Interviewer: The target is a TonB family protein from Pseudomonadaceae.

Its sequence: MAPSGYADTVKNKVIAQIKRPEGAVYKPPPGYKGDPNDFKRQCYIPYEITVDAQGRMLSYEIDRCGDELLDAAAERAIRQAGPFPAPPAGGAAQYTIYGTAIFIK

The starting minibinder: SIRERFLRRLFGDVPPFRFSADGLRDDVRRLRRLADERGIDFRAFIEPPRDDGDRPERLGELIFRLPDNQEVIFDLDDLIRDQ

Predicted starting complex, target first:
């Protein structure tokens, strides 16, 4: 029997807002003939999101990976992921969900 | 990391957790012991391997119920990936 699934719900709403920013690429060497996707910048950006019992986001924080464009894209995705549905009844007044914004290819 | 900061806030300076597929059961056992020592409500839901040997769609969840009527949820797939 699976637990509530609310973490998946929050994470999927963030995923729906993930967009790779333009310019998050390295310049290929001259004459490079391989896959142009080899030069897309990549990182994993862990986050936490705290919601209240109505699903309103109270706060978020990320572990910045150091790529300014990718870090900003993760923050934008989180801010745009709301509103969230209400968490399951019988739980807490606040829920904190840990997830990861993923920028790979 | 925000995850390490949360665990440090909850348990103090303890040796770091691996959160690897091989060490997950040991990490959960250690988390349960630490939570019991501190009166923290900790639950772990770990999906067993499938009969055909395939990895389950979700490895599970770790849930901490804190005194301020707060609940903190880690998805094990994300937790292990953040190695």
């Amino acid at each position: 029997m699976a637990p509530s699934g609310y973490a998946d719900t929050v994470k999927n709403k963030v995923i729906a807002q993930i967009k790779r920013p333009e310019g998050a690429v390295y310049k290929p060497p001259p004459g490079y003939k391989g896959d142009p996707n080899d030069f897309k910048r990549q990182c994993y950006i862990p986050y936490e999101i705290t919601v209240d019992a109505q699903g309103r986001m109270l706060s978020y924080e990320i572990d910045r990976c150091g790529d300014e464009l990718l870090d900003a894209a993760a923050e934008r995705a989180i801010r745009q992921a709301g509103p969230f549905p209400a968490p399951p009844a019988g739980g807490a007044a606040q829920y904190t969900i840990y997830g990861t914004a993923i920028f790979i290819k | 990391s925000i995850r390490e900061r949360f665990l440090r806030r909850l348990f103090g300076d303890v040796p770091p957790f691996r959160f690897s597929a091989d060490g997950l059961r040991d990490d959960v056992r250690r988390l349960r012991r630490l939570a019991d020592e501190r009166g923290i409500d900790f639950r772990a839901f770990i999906e067993p391997p499938r009969d055909d040997g395939d990895r389950p769609e979700r490895l599970g969840e770790l849930i901490f119920r804190l005194p301020d009527n707060q609940e903190v949820i880690f998805d094990l797939d994300d937790l292990i990936r953040d190695q």

Designer: Every structure and binding outcome here is a computed prediction, not a measurement.

Interviewer: In the binder, Arg3 lies against target Tyr98 and hydrogen-bonds to Thr100 and the Gly99 backbone, while Phe45 touches target Pro3. How does R3Q/F45L change affinity?

Designer: It probably lowers it, so the starting design remains the baseline. The mutant has no reliably predicted placement. Glutamine may fall short of arginine's hydrogen-bond partners, but either replacement could be responsible.

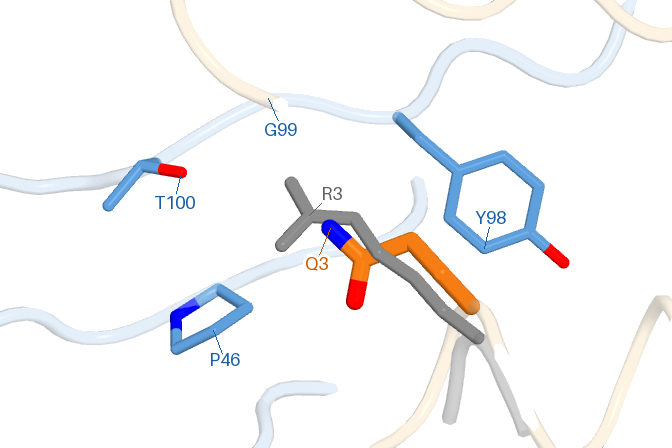
R3Q beside target Pro46, Tyr98, Gly99 and Thr100, with the old side chain gray, the new one orange and target residues blue. Here and below, any dashes link polar atoms that lie close in one sampled model; some don't hold up in repeat predictions, and the text doesn't count them.

Interviewer: Binder Ile2, in the first helix, touches target Pro46, Tyr47, Glu48, Glu61, Asp63 and Tyr98, and binder Asp82 also meets Pro46. What does I2L/D82A do to the bound state?

Designer: It is predicted to stabilise it, and this mutant becomes the baseline. Leu2 keeps a backbone hydrogen bond to target Asp63 and settles against Tyr47, Glu61 and Ile62. Ala82 only grazes target Pro46, and binder Arg5 gains a salt bridge to target Glu48. Leucine's shape may fit better, though neither replacement is tested alone.

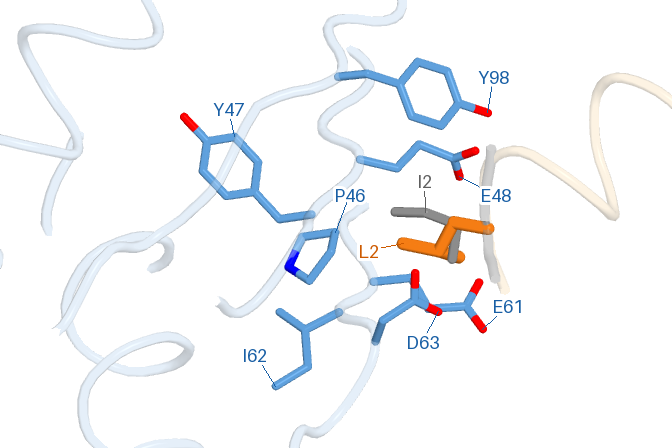
I2L among target Tyr47, Glu61, Ile62, Asp63 and Tyr98.

Interviewer: L2A/D78E changes that leucine and binder Asp78, which now rests against target Gly99 and Thr100. Does it hurt binding?

Designer: Yes, predicted binding suffers badly, and no dependable complex emerges. Alanine probably leaves the leucine's space unfilled, although the longer glutamate could also interfere.

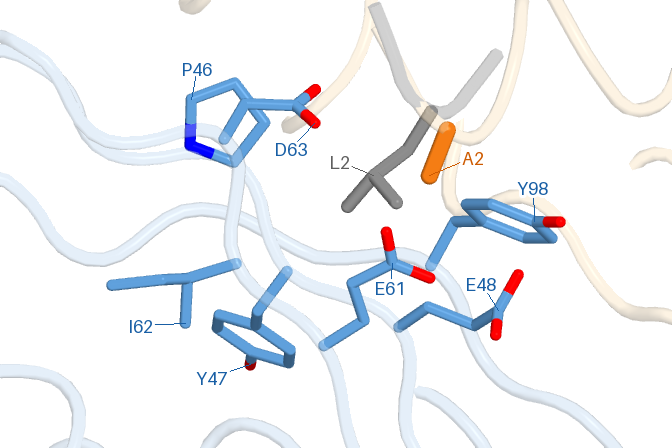
L2A among target Tyr47, Glu61, Ile62 and Asp63.

Interviewer: Binder Phe6 touches target Tyr98, and binder Arg65 touches target Ala92. True or false: F6R/R65K binds less tightly than the baseline.

Designer: False; predicted binding is roughly equal, and the baseline stays. Arg6 lies against target Tyr98, hydrogen-bonds to it and forms a salt bridge with Glu48. However, binder Arg5 loses its own bridge to that glutamate, and Lys65 makes no lasting contact. The gains and losses may cancel.

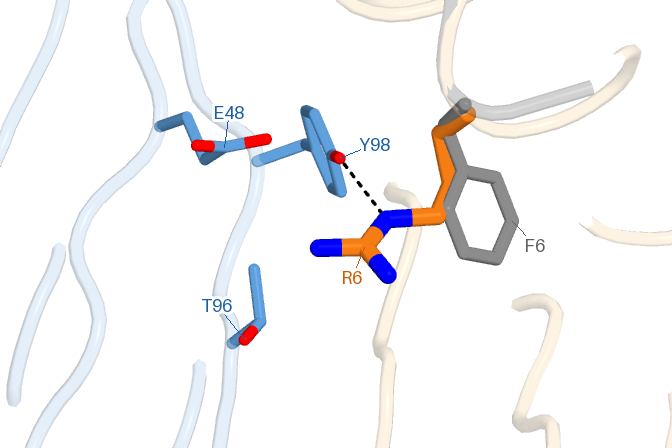
F6R near target Glu48, Thr96 and Tyr98.

Interviewer: Asn69, in the binder's third strand, touches target Ala92 and Ala93 and pairs with the backbone of Ala93 and Gln94. Binder Phe6 still meets target Tyr98. How does F6Y/N69Q change affinity?

Designer: It probably lowers it sharply. With the mutant's position unresolved, I can only suggest that the longer glutamine fits poorly beside the target loop, or that tyrosine's hydroxyl is hard to accommodate.

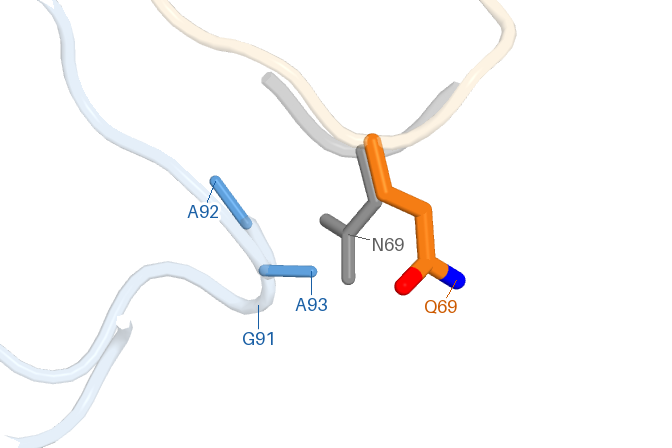
N69Q beside target Gly91, Ala92 and Ala93.

Interviewer: Binder Leu2 sits by target Tyr47 and Ile62, and binder Val72 by target Thr96 and Tyr98. How would you characterise the impact of L2Y/V72S?

Designer: The modelled bound state is greatly destabilised, with no trustworthy arrangement. Tyrosine may be too bulky, while serine gives up valine's nonpolar surface and preference for strands.

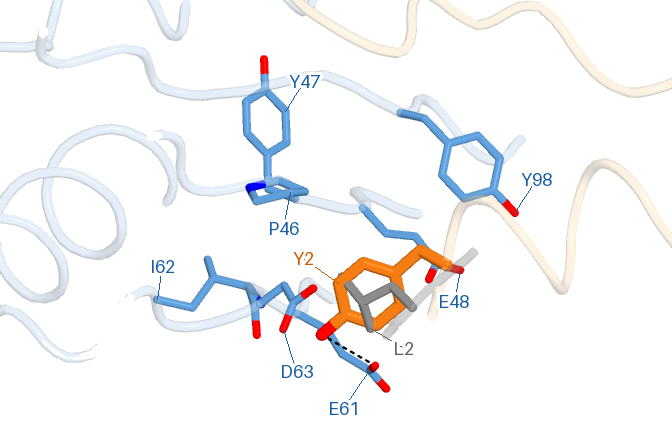
L2Y among target Tyr47, Glu61, Ile62 and Asp63.

Interviewer: Binder Glu71 pairs with the backbone of target Gln94 and Thr96 and leans on Tyr95. Does E71L hurt binding?

Designer: No, it is predicted to help, and it joins the baseline. Leu71 keeps those interactions and also reaches target Pro3 and Ala92. Binder Phe45 and Glu61 stop packing against that proline, binder Arg65 trades target Ala92 for a hydrogen bond to the Gly91 backbone, and binder Gln70 meets target Gln94. This lone replacement suggests that a patch of proline, alanine and tyrosine prefers a hydrophobic neighbour to a charged one.

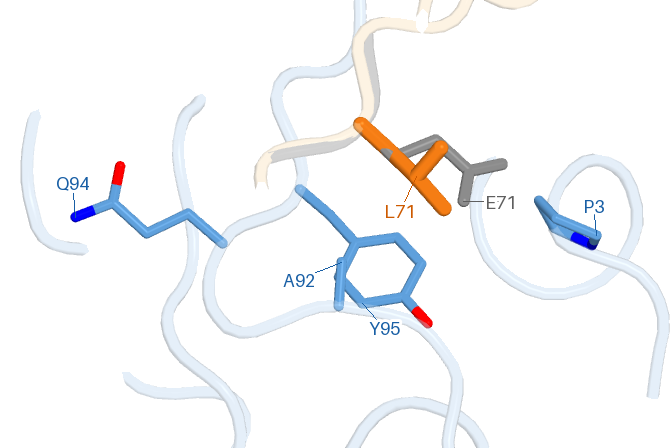
E71L among target Pro3, Ala92, Gln94 and Tyr95.

Interviewer: L71W/F74W enlarges that leucine and binder Phe74, which touches target Tyr98. True or false: this mutant binds less tightly.

Designer: True, according to the prediction. Trp71 keeps the leucine's contacts and adds target Gly91, and Trp74 stays on target Tyr98. But hydrogen bonds disappear between binder Arg65 and target Gly91, and between binder Glu61 and target Ser4. The extra bulk may displace polar neighbours.

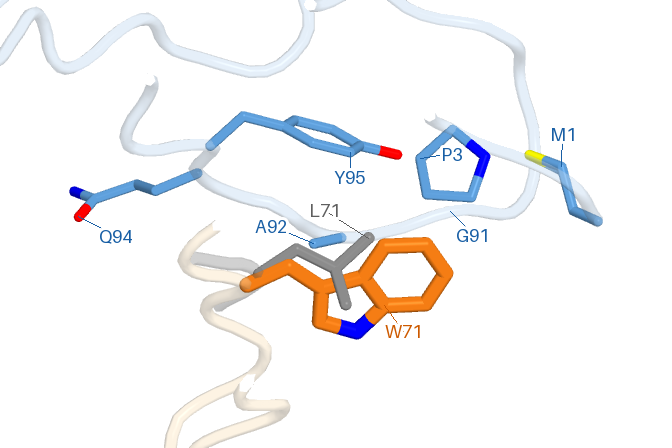
L71W among target Pro3, Gly91, Ala92 and Tyr95.

Interviewer: Binder Val72 touches target Thr96 and Tyr98. Binder Ile73 pairs with their backbone and touches target Pro3 and Ala7. How does V72I/I73V change affinity?

Designer: It probably lowers it. Ile72 finds no new partner, while Val73 keeps the pairing and target Ala7 but loses Pro3. Shorter reach at 73 may be the cost, though the swap doesn't separate the replacements.

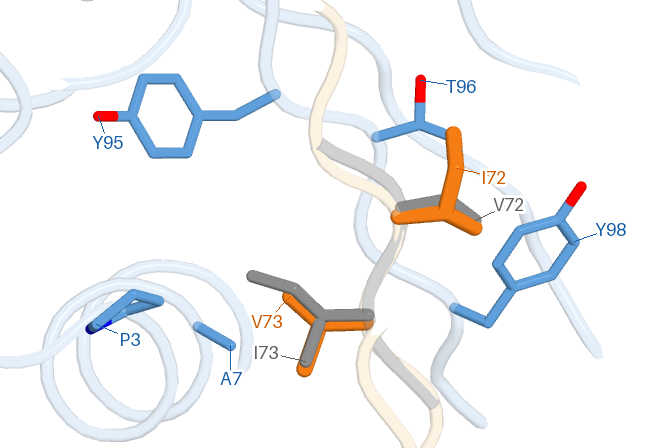
V72I/I73V beside target Pro3, Ala7, Thr96 and Tyr98.

Interviewer: Binder Leu2 touches target Tyr47 and Ile62, but also the acidic Glu61 and Asp63. What does L2R do to the bound state?

Designer: It destabilises it in the prediction. Arg2 forms a salt bridge with target Asp63 and a hydrogen bond to the Ile62 backbone, but loses leucine's packing on Tyr47 and Ile62. Binder Arg5 also loses its bridge to target Glu61. Nonpolar fit seems worth more here than an added charge.

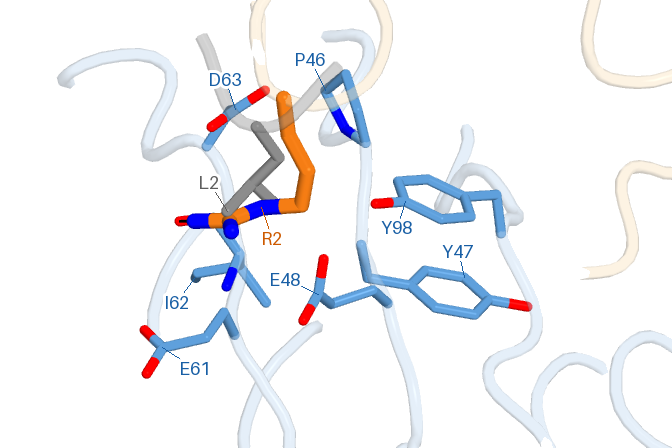
L2R among target Tyr47, Glu48, Glu61, Ile62 and Asp63.

Interviewer: Binder Arg5 forms salt bridges with target Glu48 and Glu61, and binder Asn69 pairs with target Ala93 and Gln94. Does R5F/N69P hurt binding?

Designer: Yes, it is expected to hurt severely, and the binder's placement becomes uncertain. Phenylalanine cannot form salt bridges, and proline lacks the backbone NH used in strand pairing, so either could be to blame.

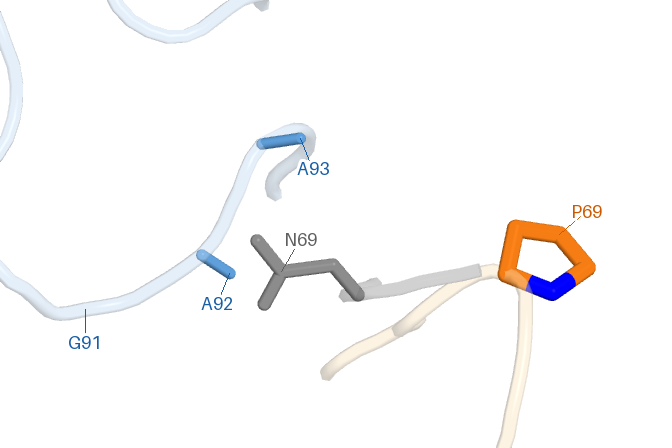
N69P, overlaid on the baseline's pose, beside target Gly91, Ala92 and Ala93.

Interviewer: Binder Asn69 also lies against target Ala92, and binder Gln70 against target Gln94. True or false: N69Y/Q70L binds less tightly.

Designer: True; predicted binding is far weaker, with no convincing complex to inspect. A large ring at 69 might crowd the target loop, but the leucine could contribute too.

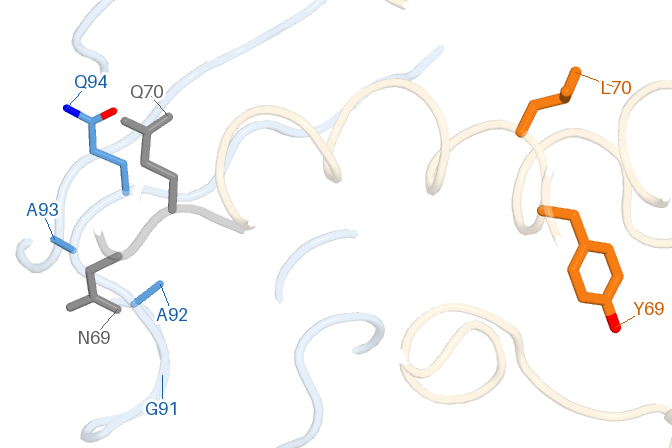
N69Y/Q70L, overlaid on the baseline's pose, beside target Gly91, Ala92, Ala93 and Gln94.

Interviewer: R18D/Q70R changes that same glutamine on target Gln94, plus Arg18, a binder loop residue without a persistent target contact. How does affinity respond?

Designer: It probably rises, and both replacements enter the baseline. Arg70 still touches target Gln94, and Asp18 has no regular partner. The binder shifts: its Leu2 and Phe6 pick up target Tyr98 and its Phe45 reaches target Met1, while its Leu71 and Ile73 leave target Pro3 and its Val72 leaves target Thr96. The new seating may help, but the contacts don't reveal which replacement causes it.

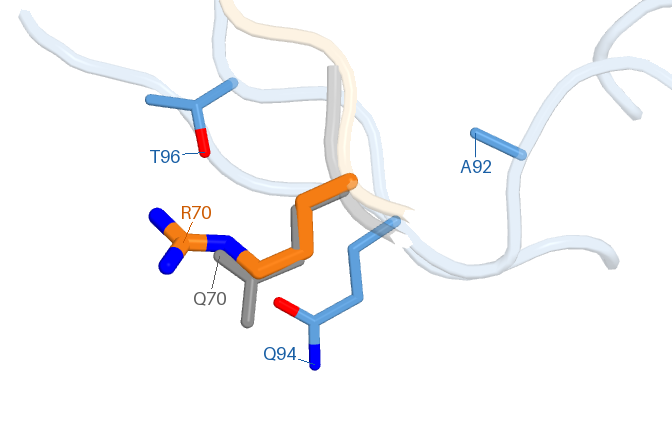
Q70R near target Ala92, Gln94 and Thr96.

Interviewer: Binder Arg3 now lies on target Tyr98 and hydrogen-bonds to its backbone, while binder Glu47 has no stable target contact. How would you characterise the impact of R3I/E47N?

Designer: The computed bound state is strongly destabilised. Neither new residue engages the target, and the binder moves, losing the Arg5 bridge to target Glu48 and the Phe6 contact with target Tyr98. Arg3 plausibly holds the first helix in place, though its role isn't isolated.

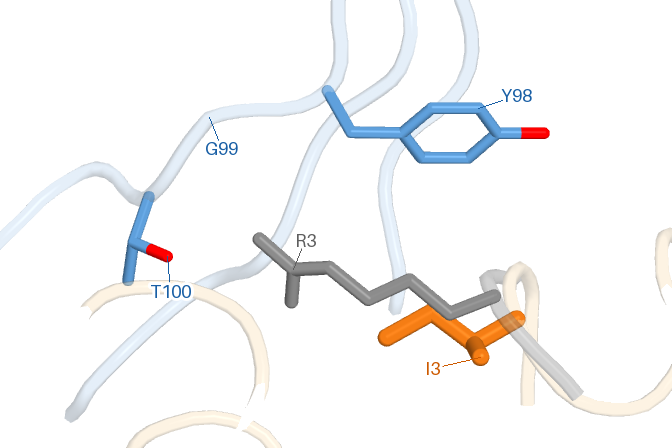
R3I beside target Tyr98, Gly99 and Thr100.

Interviewer: L2W/R3K replaces that arginine and binder Leu2, which spans target Tyr47, Glu61, Ile62, Asp63 and Tyr98. Does it hurt binding?

Designer: Yes, heavily in the prediction, which settles on no clear pose. Tryptophan may overfill the site, and lysine keeps the charge without arginine's flat, hydrogen-bonding head.

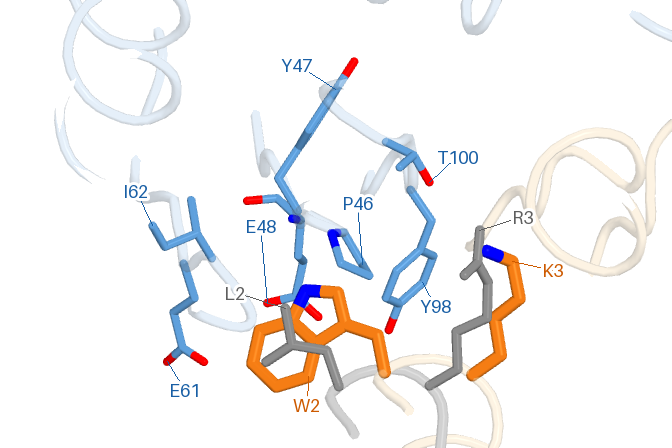
L2W/R3K among target Tyr47, Ile62, Tyr98 and Thr100.

Interviewer: Binder Leu71 rests on target Ala92 and Tyr95, while binder Ile46 makes no consistent target contact. True or false: I46V/L71E binds less tightly.

Designer: True, by a wide predicted margin. Val46 remains unengaged. Glu71 keeps the backbone pairing and target Tyr95 but loses Ala92, and binder Leu2 and Phe6 slip off target Tyr98. This agrees with the earlier preference for leucine at 71, although Val46 might also disturb the binder's fold.

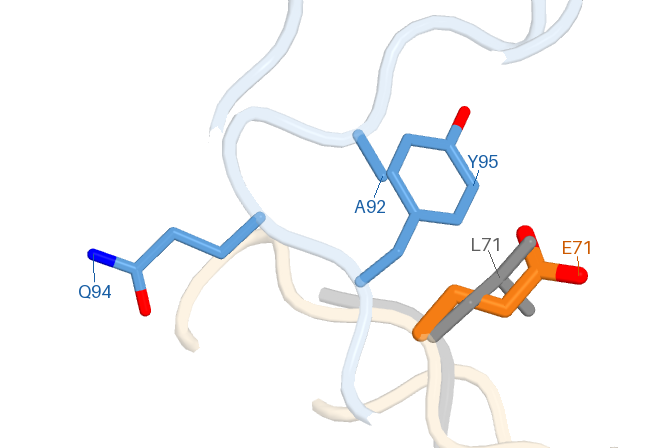
L71E beside target Ala92, Gln94 and Tyr95.

Interviewer: Binder Arg58 forms a salt bridge with target Asp8. The binder's own Glu61 sits near that like charge, touches target Pro3 and hydrogen-bonds to the Ser4 backbone. How does R58T/E61Y change affinity?

Designer: It probably lowers it greatly. Tyr61 touches target Ser4 and hydrogen-bonds to Asp8, but Thr58 loses contact, the pose changes, and binder Arg5 parts from target Glu48. Relieving the repulsion apparently fails to repay the lost salt bridges.

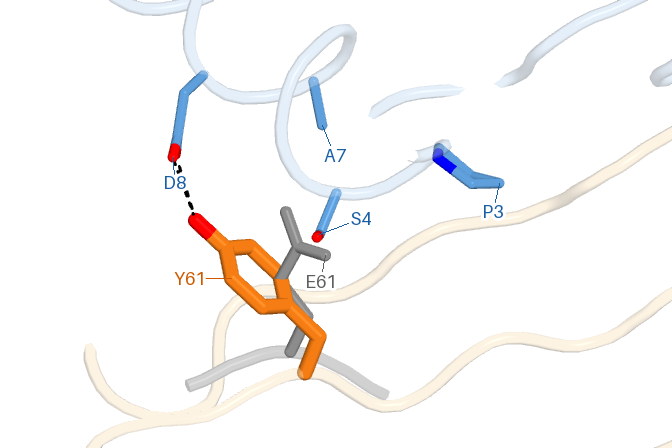
E61Y near target Pro3, Ser4, Ala7 and Asp8.

Interviewer: Binder Phe45 touches target Met1 and Ala2, and binder Arg58 still bridges to target Asp8. What does F45W/R58S do to the bound state?

Designer: It is predicted to destabilise it severely. Trp45 adds target Pro3 and a hydrogen bond to the Met1 backbone, yet Ser58 has no partner, and binder Asp75 loses its backbone pairing with target Tyr98. Both mutants lacking Arg58 fare badly, which suggests its bridge matters, though each carries another replacement.

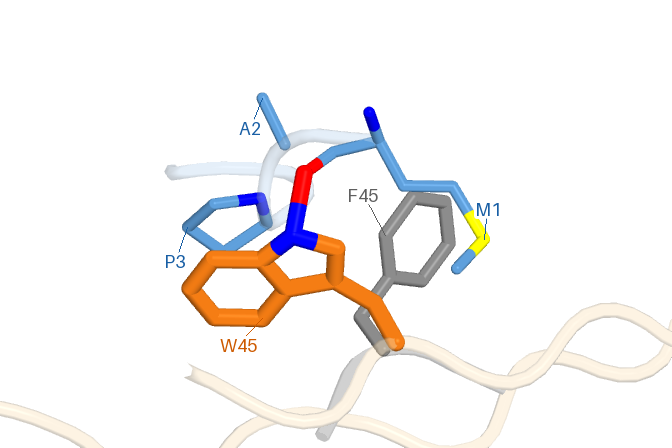
F45W beside target Met1, Ala2 and Pro3.

Interviewer: Binder Asn69 touches target Ala92 and pairs with Ala93, and binder Phe74 lies on target Tyr98. Does N69Q/F74N hurt binding?

Designer: Yes, predicted binding falls steeply, leaving no reliable structure. Losing the aromatic contact or lengthening residue 69 could explain it. Every mutant replacing Asn69 does badly, but none changes it alone.

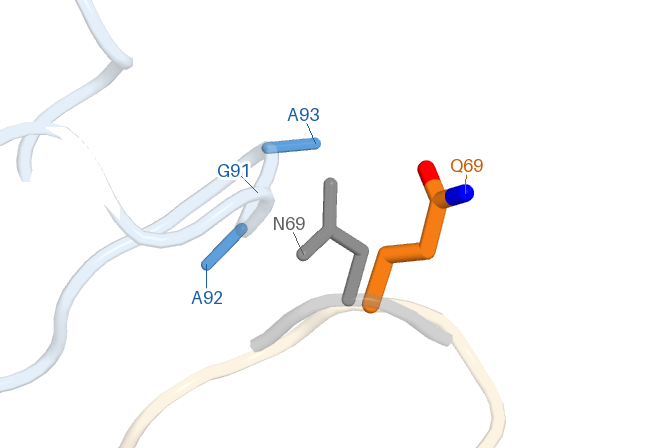
N69Q near target Gly91, Ala92 and Ala93.

Interviewer: Which design comes out best overall?

Designer: The one carrying I2L/R18D/Q70R/E71L/D82A. Its predicted binding is far better than the starting design's, and its interface is modelled with confidence.

Its sequence: SLRERFLRRLFGDVPPFDFSADGLRDDVRRLRRLADERGIDFRAFIEPPRDDGDRPERLGELIFRLPDNRLVIFDLDDLIRAQ

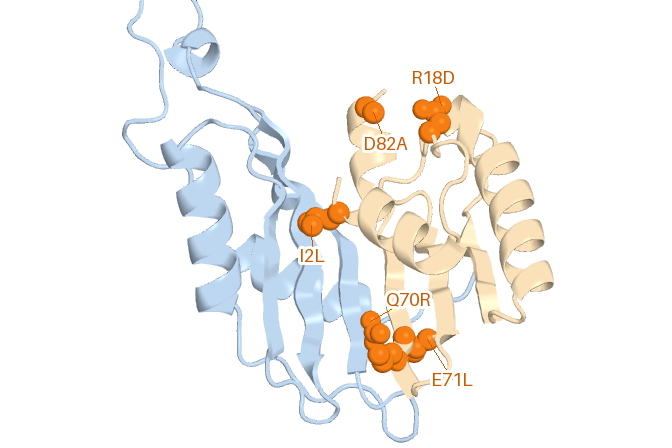
The whole final complex, with the target pale blue, the binder pale orange and side chains that differ from the start as orange spheres.

Interviewer: What does this target want from a binder?

Designer: The predictions favour a binder strand, from Asn69 to Asp75, that pairs with the target backbone at Ala93, Gln94, Thr96 and Tyr98. The clearest side-chain preference is a medium-sized hydrophobic residue, leucine, at 71 against target Ala92 and Tyr95. Paired replacements more tentatively support compact Asn69, nonpolar Val72 and Ile73, and aromatic Phe74. Arg70 is favoured together with Asp18.

In the binder's first helix, they favour leucine at 2 against target Tyr47 and Ile62, arginine at 3 on target Tyr98, and arginine at 5 between target Glu48 and Glu61. Position 6 appears to accept phenylalanine or arginine. Along the target's helix, the best model matches charges, with binder Arg58 on target Asp8, and binder Asp75 and Asp77 on target Lys11.

The predictions argue against arginine at 2 and glutamate at 71 and, less directly, against tiny or bulky residues at 2, tryptophans or proline in the pairing strand, and removing the arginines at 3, 5 and 58. Above all, they favour replacements that preserve the surrounding interface, since several mutants gain a local contact, lose others nearby and come out worse.